# Tuning a minibinder against a phage tail protein

The target is a phage tail protein from Pseudomonadota.

Target sequence: MAAYVTRQGDVLDVVALKHYGRVSSSIVTAILEANYDLSEHGPILPGGLAIDLPDMTLPSSVQNGVSLWD

Starting binder: MSLLEEVDRFLDRADERMNRLRRELGLSDREVTRIFRNFRRYHKRLEELRERMRRGEASEEDEARAKFYMEVEKDLFKSEVRKVLSQ

Modelled complex:
Amino acid sequence: MAAYVTRQGDVLDVVALKHYGRVSSSIVTAILEANYDLSEHGPILPGGLAIDLPDMTLPSSVQNGVSLWD
Amino acid sequence: MSLLEEVDRFLDRADERMNRLRRELGLSDREVTRIFRNFRRYHKRLEELRERMRRGEASEEDEARAKFYMEVEKDLFKSEVRKVLSQ
């Protein structure tokens, strides 16, 4: 529900850590899923992006889909 | 296995994963390129961290980030595959 406008050189995992008080790959992925095309910028962000920071209840389950990865 | 060896294997398998998308899902080169575009900058950052590790210049934070970005790229790959399969 919160929004954040990035500064040049912000790191997404640091933004998440500062907002939520902790960080994990599932938290970063939830942010990327909530923000269309954000993943294309990579972990180091240009300035002026508006990022929705979704309210987190801690995810307890992980999606399937692993067979093509291995 | 060392973290550097894990990162090396992870990065070396990228072309194979893209080729599997073509063979196993029948995706066009355009579709595979679009999937790769979603995580290519995460992939590039991981390559940079690998080079720091090779030089003995990686901090504990750099190593933690390398592990972290391997997981993010894995999650992004799965997310993009899932999107394609729902079409």

All structures and binding effects here come from computation, not measurement.

## Step 1: D75F

Binder D75, in helix 3, rests against target T29 and becomes phenylalanine. The predicted outcome for binding is a decline, so the starting design stays. No reliable bound structure emerges, but a large ring probably suits this threonine less well than a small polar group.

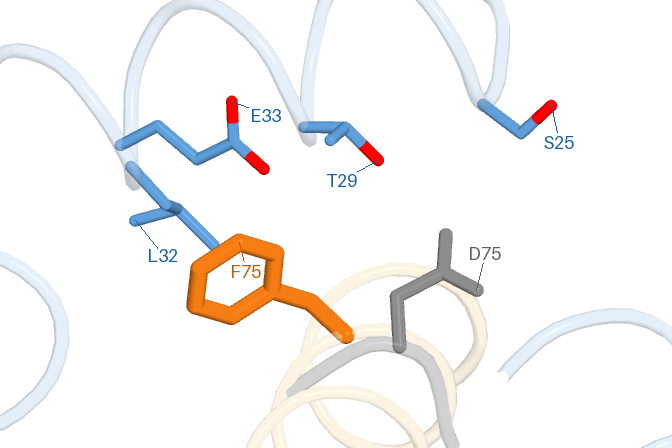
D75F near target S25, T29, L32 and E33, with the old side chain gray, the new one orange and target residues blue. Throughout, dashed lines are the polar contacts of just the one model drawn; only those that persist from model to model count as bonds in the text.

## Step 2: E71D and S79K

In helix 3, binder E71 only grazes target S25, while S79 hydrogen-bonds to target E33. In the E71D/S79K variant, the modelled hold on the target is about the same, and neither mutation is kept. K79 leans on E33 without forming a salt bridge, D71 still grazes S25, and binder R17 loses a hydrogen bond to the target W69 backbone.

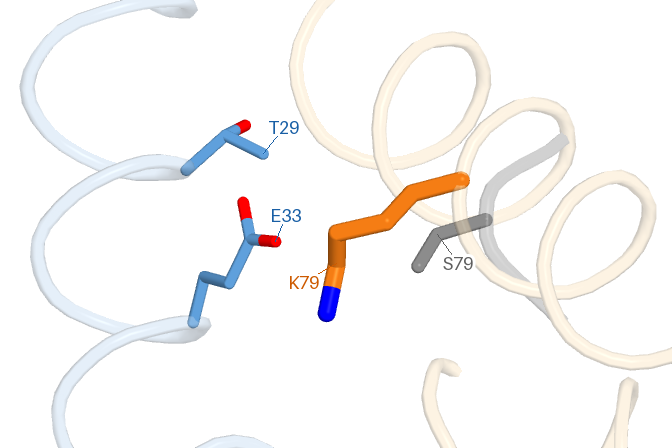
S79K beside target T29 and E33.

## Step 3: R17K

Binder R17, in helix 1, lies against target W69 and hydrogen-bonds to its backbone. Predicted affinity for R17K goes up, making it the best design so far.

The lysine keeps the packing but not the hydrogen bond. Binder Y42 and S79 gain contacts with target S39 and E33, while binder E24, K78 and V81 lose theirs with target V66 or L68. The benefit may come from this resettling of the interface.

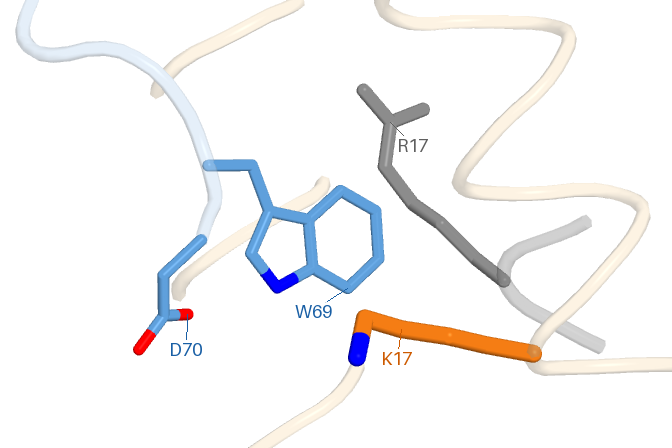
R17K beside target W69 and D70.

## Step 4: L76E

Binder L76, in helix 3, sits against target S39 and becomes glutamate. The predicted outcome is a steep decline, with no dependable complex, and the leucine stays. A likely reason is the cost of burying a negative charge where a hydrophobic side chain fits.

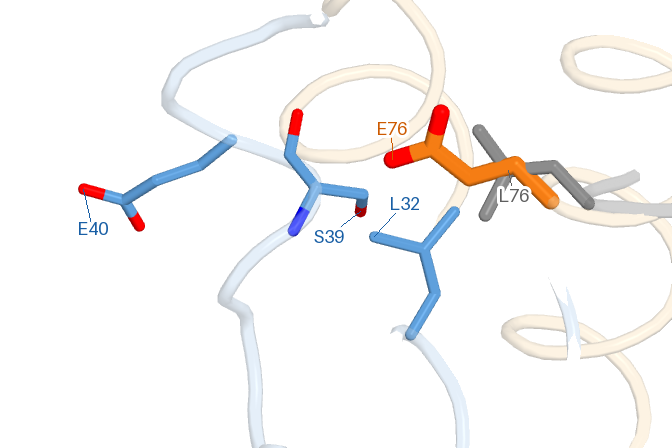
L76E laid onto the earlier pose, near target L32, S39 and E40.

## Step 5: R41N and R82L

Binder R41, in helix 2, touches target H41 and hydrogen-bonds to the target E40 backbone. Binder R82, in helix 3, forms a salt bridge with target E33. With R41N and R82L, the computed hold is much weaker, and both are dropped. The binding mode becomes uncertain. Removing two positive charges beside acidic residues could matter, but the mutations' effects can't be separated.

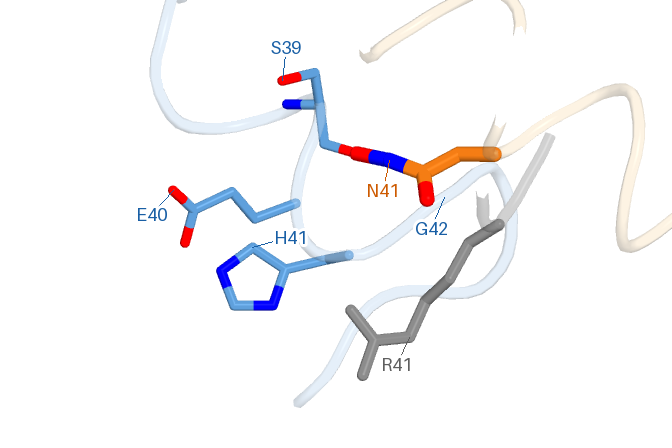
R41N near target S39, E40, H41 and G42.

## Step 6: R13K and L76E

Binder R13, in helix 1, has no consistent target contact, and L76 rests on target S39. Predicted affinity for R13K with L76E falls sharply, so the pair is discarded. No trustworthy complex forms. L76E did that alone in step 4, so this says little about R13K.

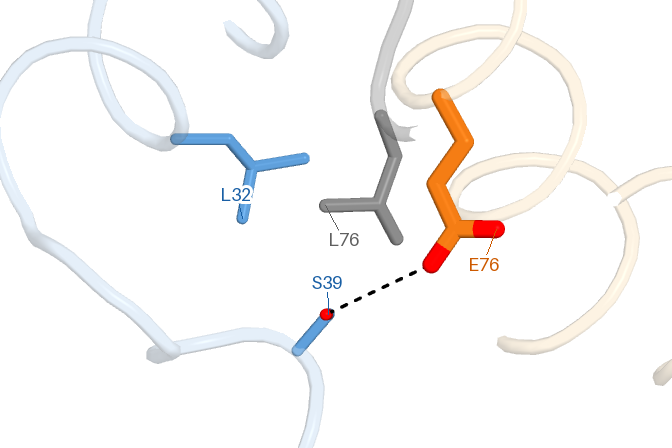
L76E beside target L32 and S39.

## Step 7: E71G

Binder E71, which just brushes target S25, becomes glycine. The modelled outcome is a large decline, with no settled binding mode, and E71 stays. So slight a contact hardly explains this. Aspartate was tolerated in step 2, so glycine's flexibility may be destabilizing helix 3.

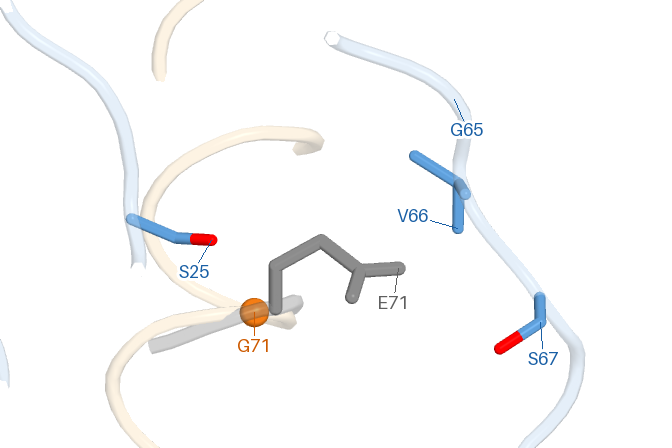
E71G laid onto the earlier pose, near target S25, G65, V66 and S67.

## Step 8: F68L

Binder F68, in helix 3, covers target D13, V23, S24, S25 and V28. In the F68L variant, the predicted hold is essentially unchanged, and F68 is retained.

Leucine reaches all of these except V23, suggesting that a ring isn't essential. Binder D75 gains a hydrogen bond to target T29, while binder Y42 loses touch with target S39, and binder S79 and R82 lose packing and a salt bridge, respectively, with target E33.

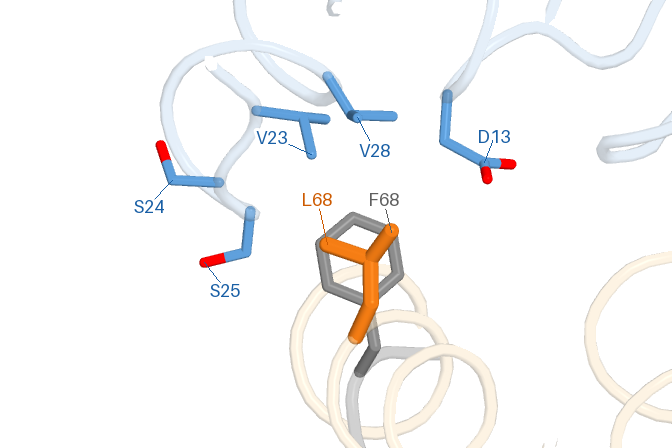
F68L against target D13, V23, S24, S25 and V28.

## Step 9: R9Y and V72M

Binder R9, in helix 1, makes no regular target contact, while V72, in helix 3, nestles against target S25 and V28. Computed affinity for R9Y with V72M drops steeply, and neither is kept. There is no credible complex to inspect. Methionine may be too long for the valine's space, though R9Y could also contribute.

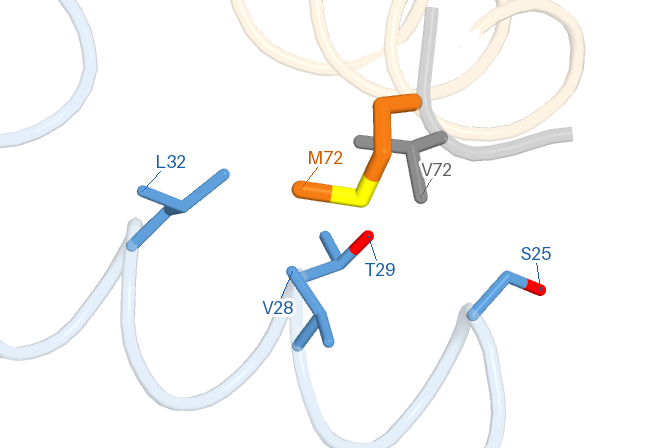
V72M laid onto the earlier pose, near target S25, V28, T29 and L32.

## Step 10: A14V and K74F

Binder A14 (helix 1) and K74 (helix 3) both touch target W69, and become valine and phenylalanine. The predicted outcome is a major decline, with the binder's placement unresolved, so both are dropped. Either bulkier side chain might crowd the tryptophan.

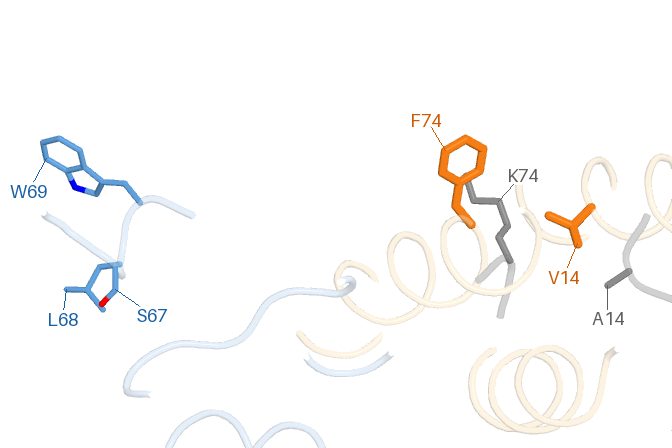
K74F and A14V near target S67, L68 and W69.

## Step 11: F68W and L76M

Binder F68 spans the target patch around S25 and V28, and L76 meets target S39. In the F68W/L76M variant, the modelled hold is far weaker, and the pair is set aside. No convincing complex appears. Tryptophan may overfill a site that accepts phenylalanine or leucine, or methionine may fit poorly at 76.

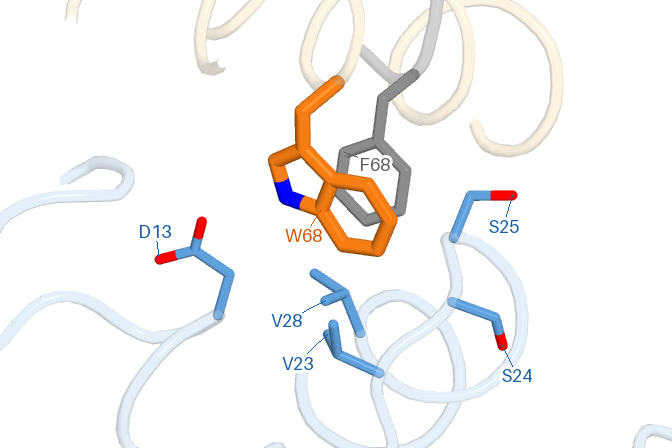
F68W near target D13, V23, S24, S25 and V28.

## Step 12: F10V

Binder F10, in helix 1, lies against target W69. Predicted affinity for F10V goes down sharply, so F10 stays. The complex is no longer well defined, plausibly because valine is too short to replace the ring's hydrophobic contact with the tryptophan.

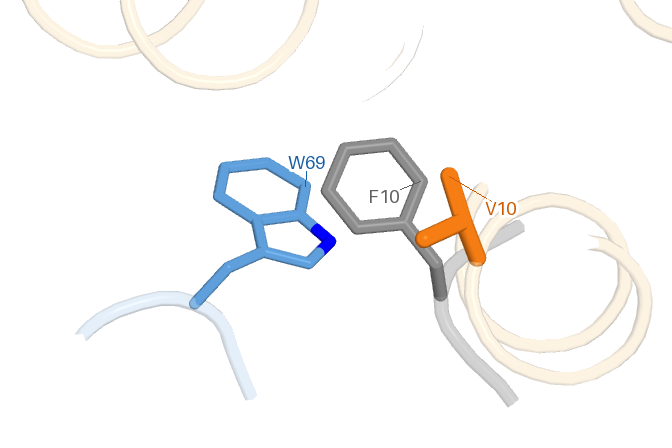
F10V beside target W69.

## Step 13: Y42F

Binder Y42, in helix 2, contacts target L32, S39, G42 and P43, and the mutation removes only its hydroxyl. The computed outcome is a large decline, with no reliable docking, and tyrosine is retained. The hydroxyl seems to matter, but the contacts show no hydrogen bond to the target that would explain why.

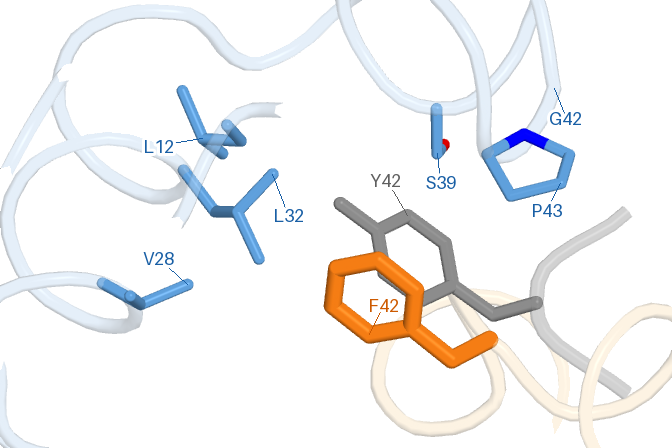
Y42F near target L12, V28, L32, S39, G42 and P43.

## Step 14: K44R and V84I

Neither binder K44 (helix 2) nor V84 (helix 3) consistently touches the target. With K44R and V84I, the predicted hold is weaker, and both are dropped. The new side chains also stay clear of the target, and binder V81 regains contact with target L68, which doesn't account for the decline.

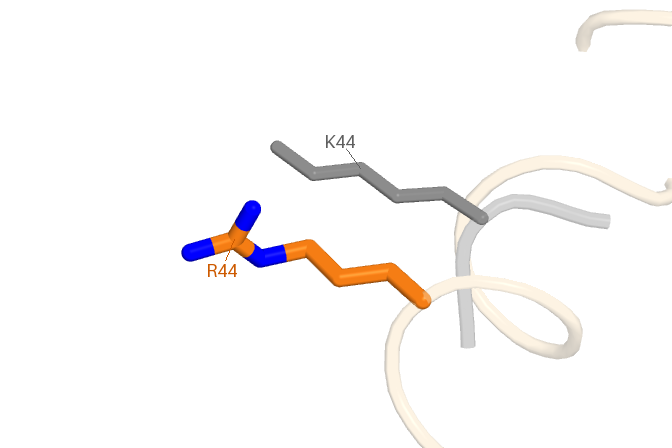
K44R, with no target residue close enough to draw.

## Step 15: L49M

Binder L49, in helix 2, has no lasting target contact. Predicted affinity for L49M goes down, so leucine stays. Methionine makes no steady contact either, but the salt bridge from binder R82 to target E33 disappears, perhaps through a shift in the binder's helix packing.

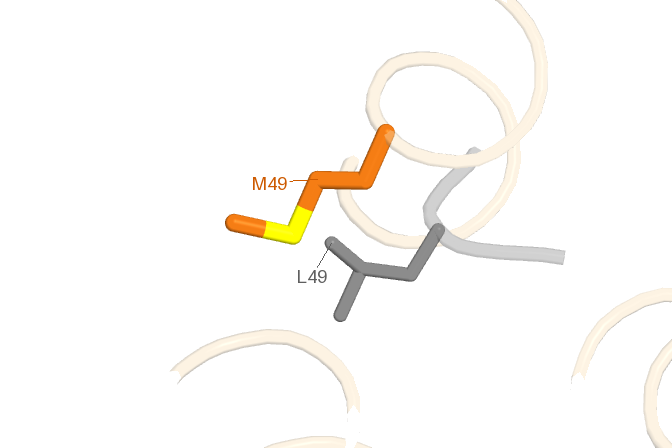
L49M, with no target residue close enough to draw.

## Step 16: N19A and R41N

Binder N19 (helix 1) makes no steady target contact and becomes alanine. R41, which touches target H41 and bonds to the E40 backbone, becomes asparagine. The predicted outcome is an improvement, and this is now the best design so far.

N41 keeps the hydrogen bond but gives up H41, and binder F68 loses target V23. Alanine may stabilize helix 1, though neither mutation can be credited alone. Since N41 is tolerated here, R82L becomes the likelier culprit in step 5.

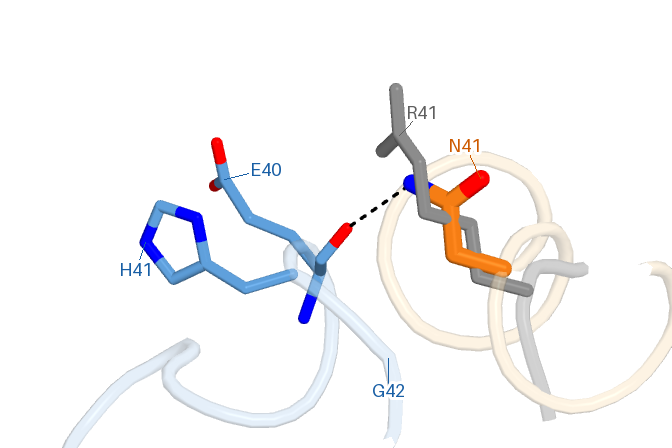
R41N beside target E40, H41 and G42.

## Step 17: K78V

Binder K78, in helix 3, currently has no stable target contact. In the K78V variant, the modelled hold is much weaker, so the mutation isn't adopted. No dependable complex emerges, and the contacts offer no explanation for the loss in this background.

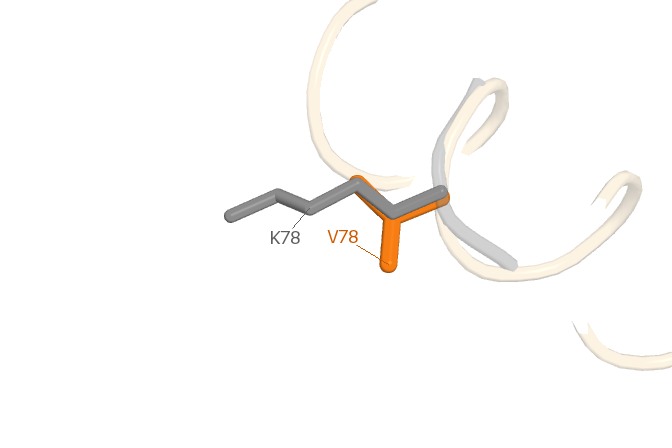
K78V laid onto the earlier pose, with no target residue close enough to draw.

## Step 18: S79L

Binder S79 hydrogen-bonds to target E33. Predicted affinity for S79L goes up, and it becomes the best design so far. Leucine trades the hydrogen bond for packing against target L32 and E33. Covering the hydrophobic L32 probably helps, something lysine didn't do in step 2.

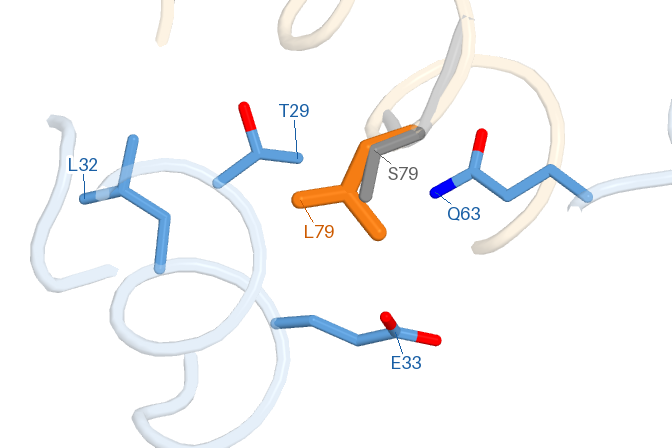
S79L, with the old binder laid onto the new pose, near target T29, L32, E33 and Q63.

## Step 19: R13K and K78V

By now, binder R13 hydrogen-bonds to the target W69 backbone and K78 touches target S67. They become lysine and valine. The predicted outcome is an improvement, and both are kept.

K13 lies against W69 and forms a salt bridge with target D70. V78 meets target V62, G65 and L68, a largely nonpolar patch, while binder R82 loses its salt bridge to target E33. K78V alone fared badly in step 17, so valine's fit likely depends on L79, K13 or both.

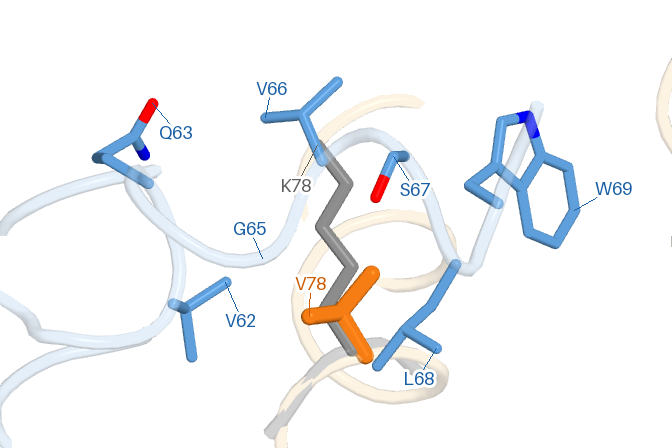
K78V among target V62, Q63, G65, V66, S67, L68 and W69.

## What this target wants

The best design overall carries R13K, R17K, N19A, R41N, K78V and S79L. Its predicted binding is far better than the start's, with a confidently modelled interface.

Final binder: MSLLEEVDRFLDKADEKMARLRRELGLSDREVTRIFRNFRNYHKRLEELRERMRRGEASEEDEARAKFYMEVEKDLFVLEVRKVLSQ

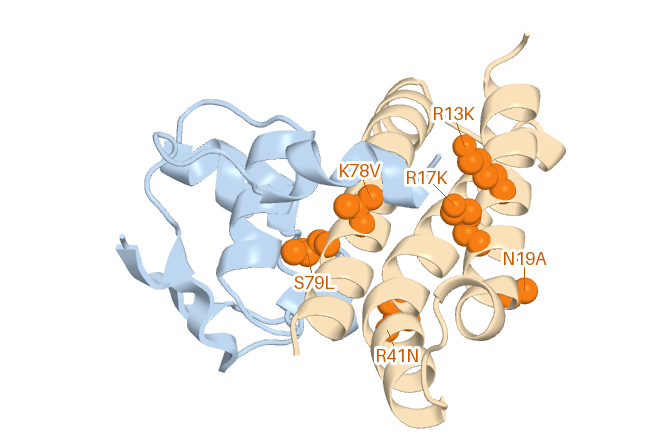
The final complex, with the target pale blue, the binder pale orange and side chains that differ from the start as orange spheres.

The predictions favor enclosing target W69 with aromatic F10, small A14 and lysines at binder positions 13, 17 and 74. Along helix 3, they favor phenylalanine or leucine at 68, compact V72, and leucines at 76 and 79, covering the target from S25 to S39. V78 suits target V62 and L68, but has been favored only alongside K13 and L79. Tyrosine is preferred at 42, against target L32 and P43.

Polar binder residues complete the modelled interface: R65 and Y69 pair with target D13, D75 with T29, R34 and R37 with the acidic D37/E40 patch, and N41 with the E40 backbone.

The predictions argue against glutamate at 76, glycine at 71, phenylalanine at 75 or 42, and valine at 10. Extra bulk at 14, 68, 72 or 74 is also suspect, though it was only tried in paired mutations.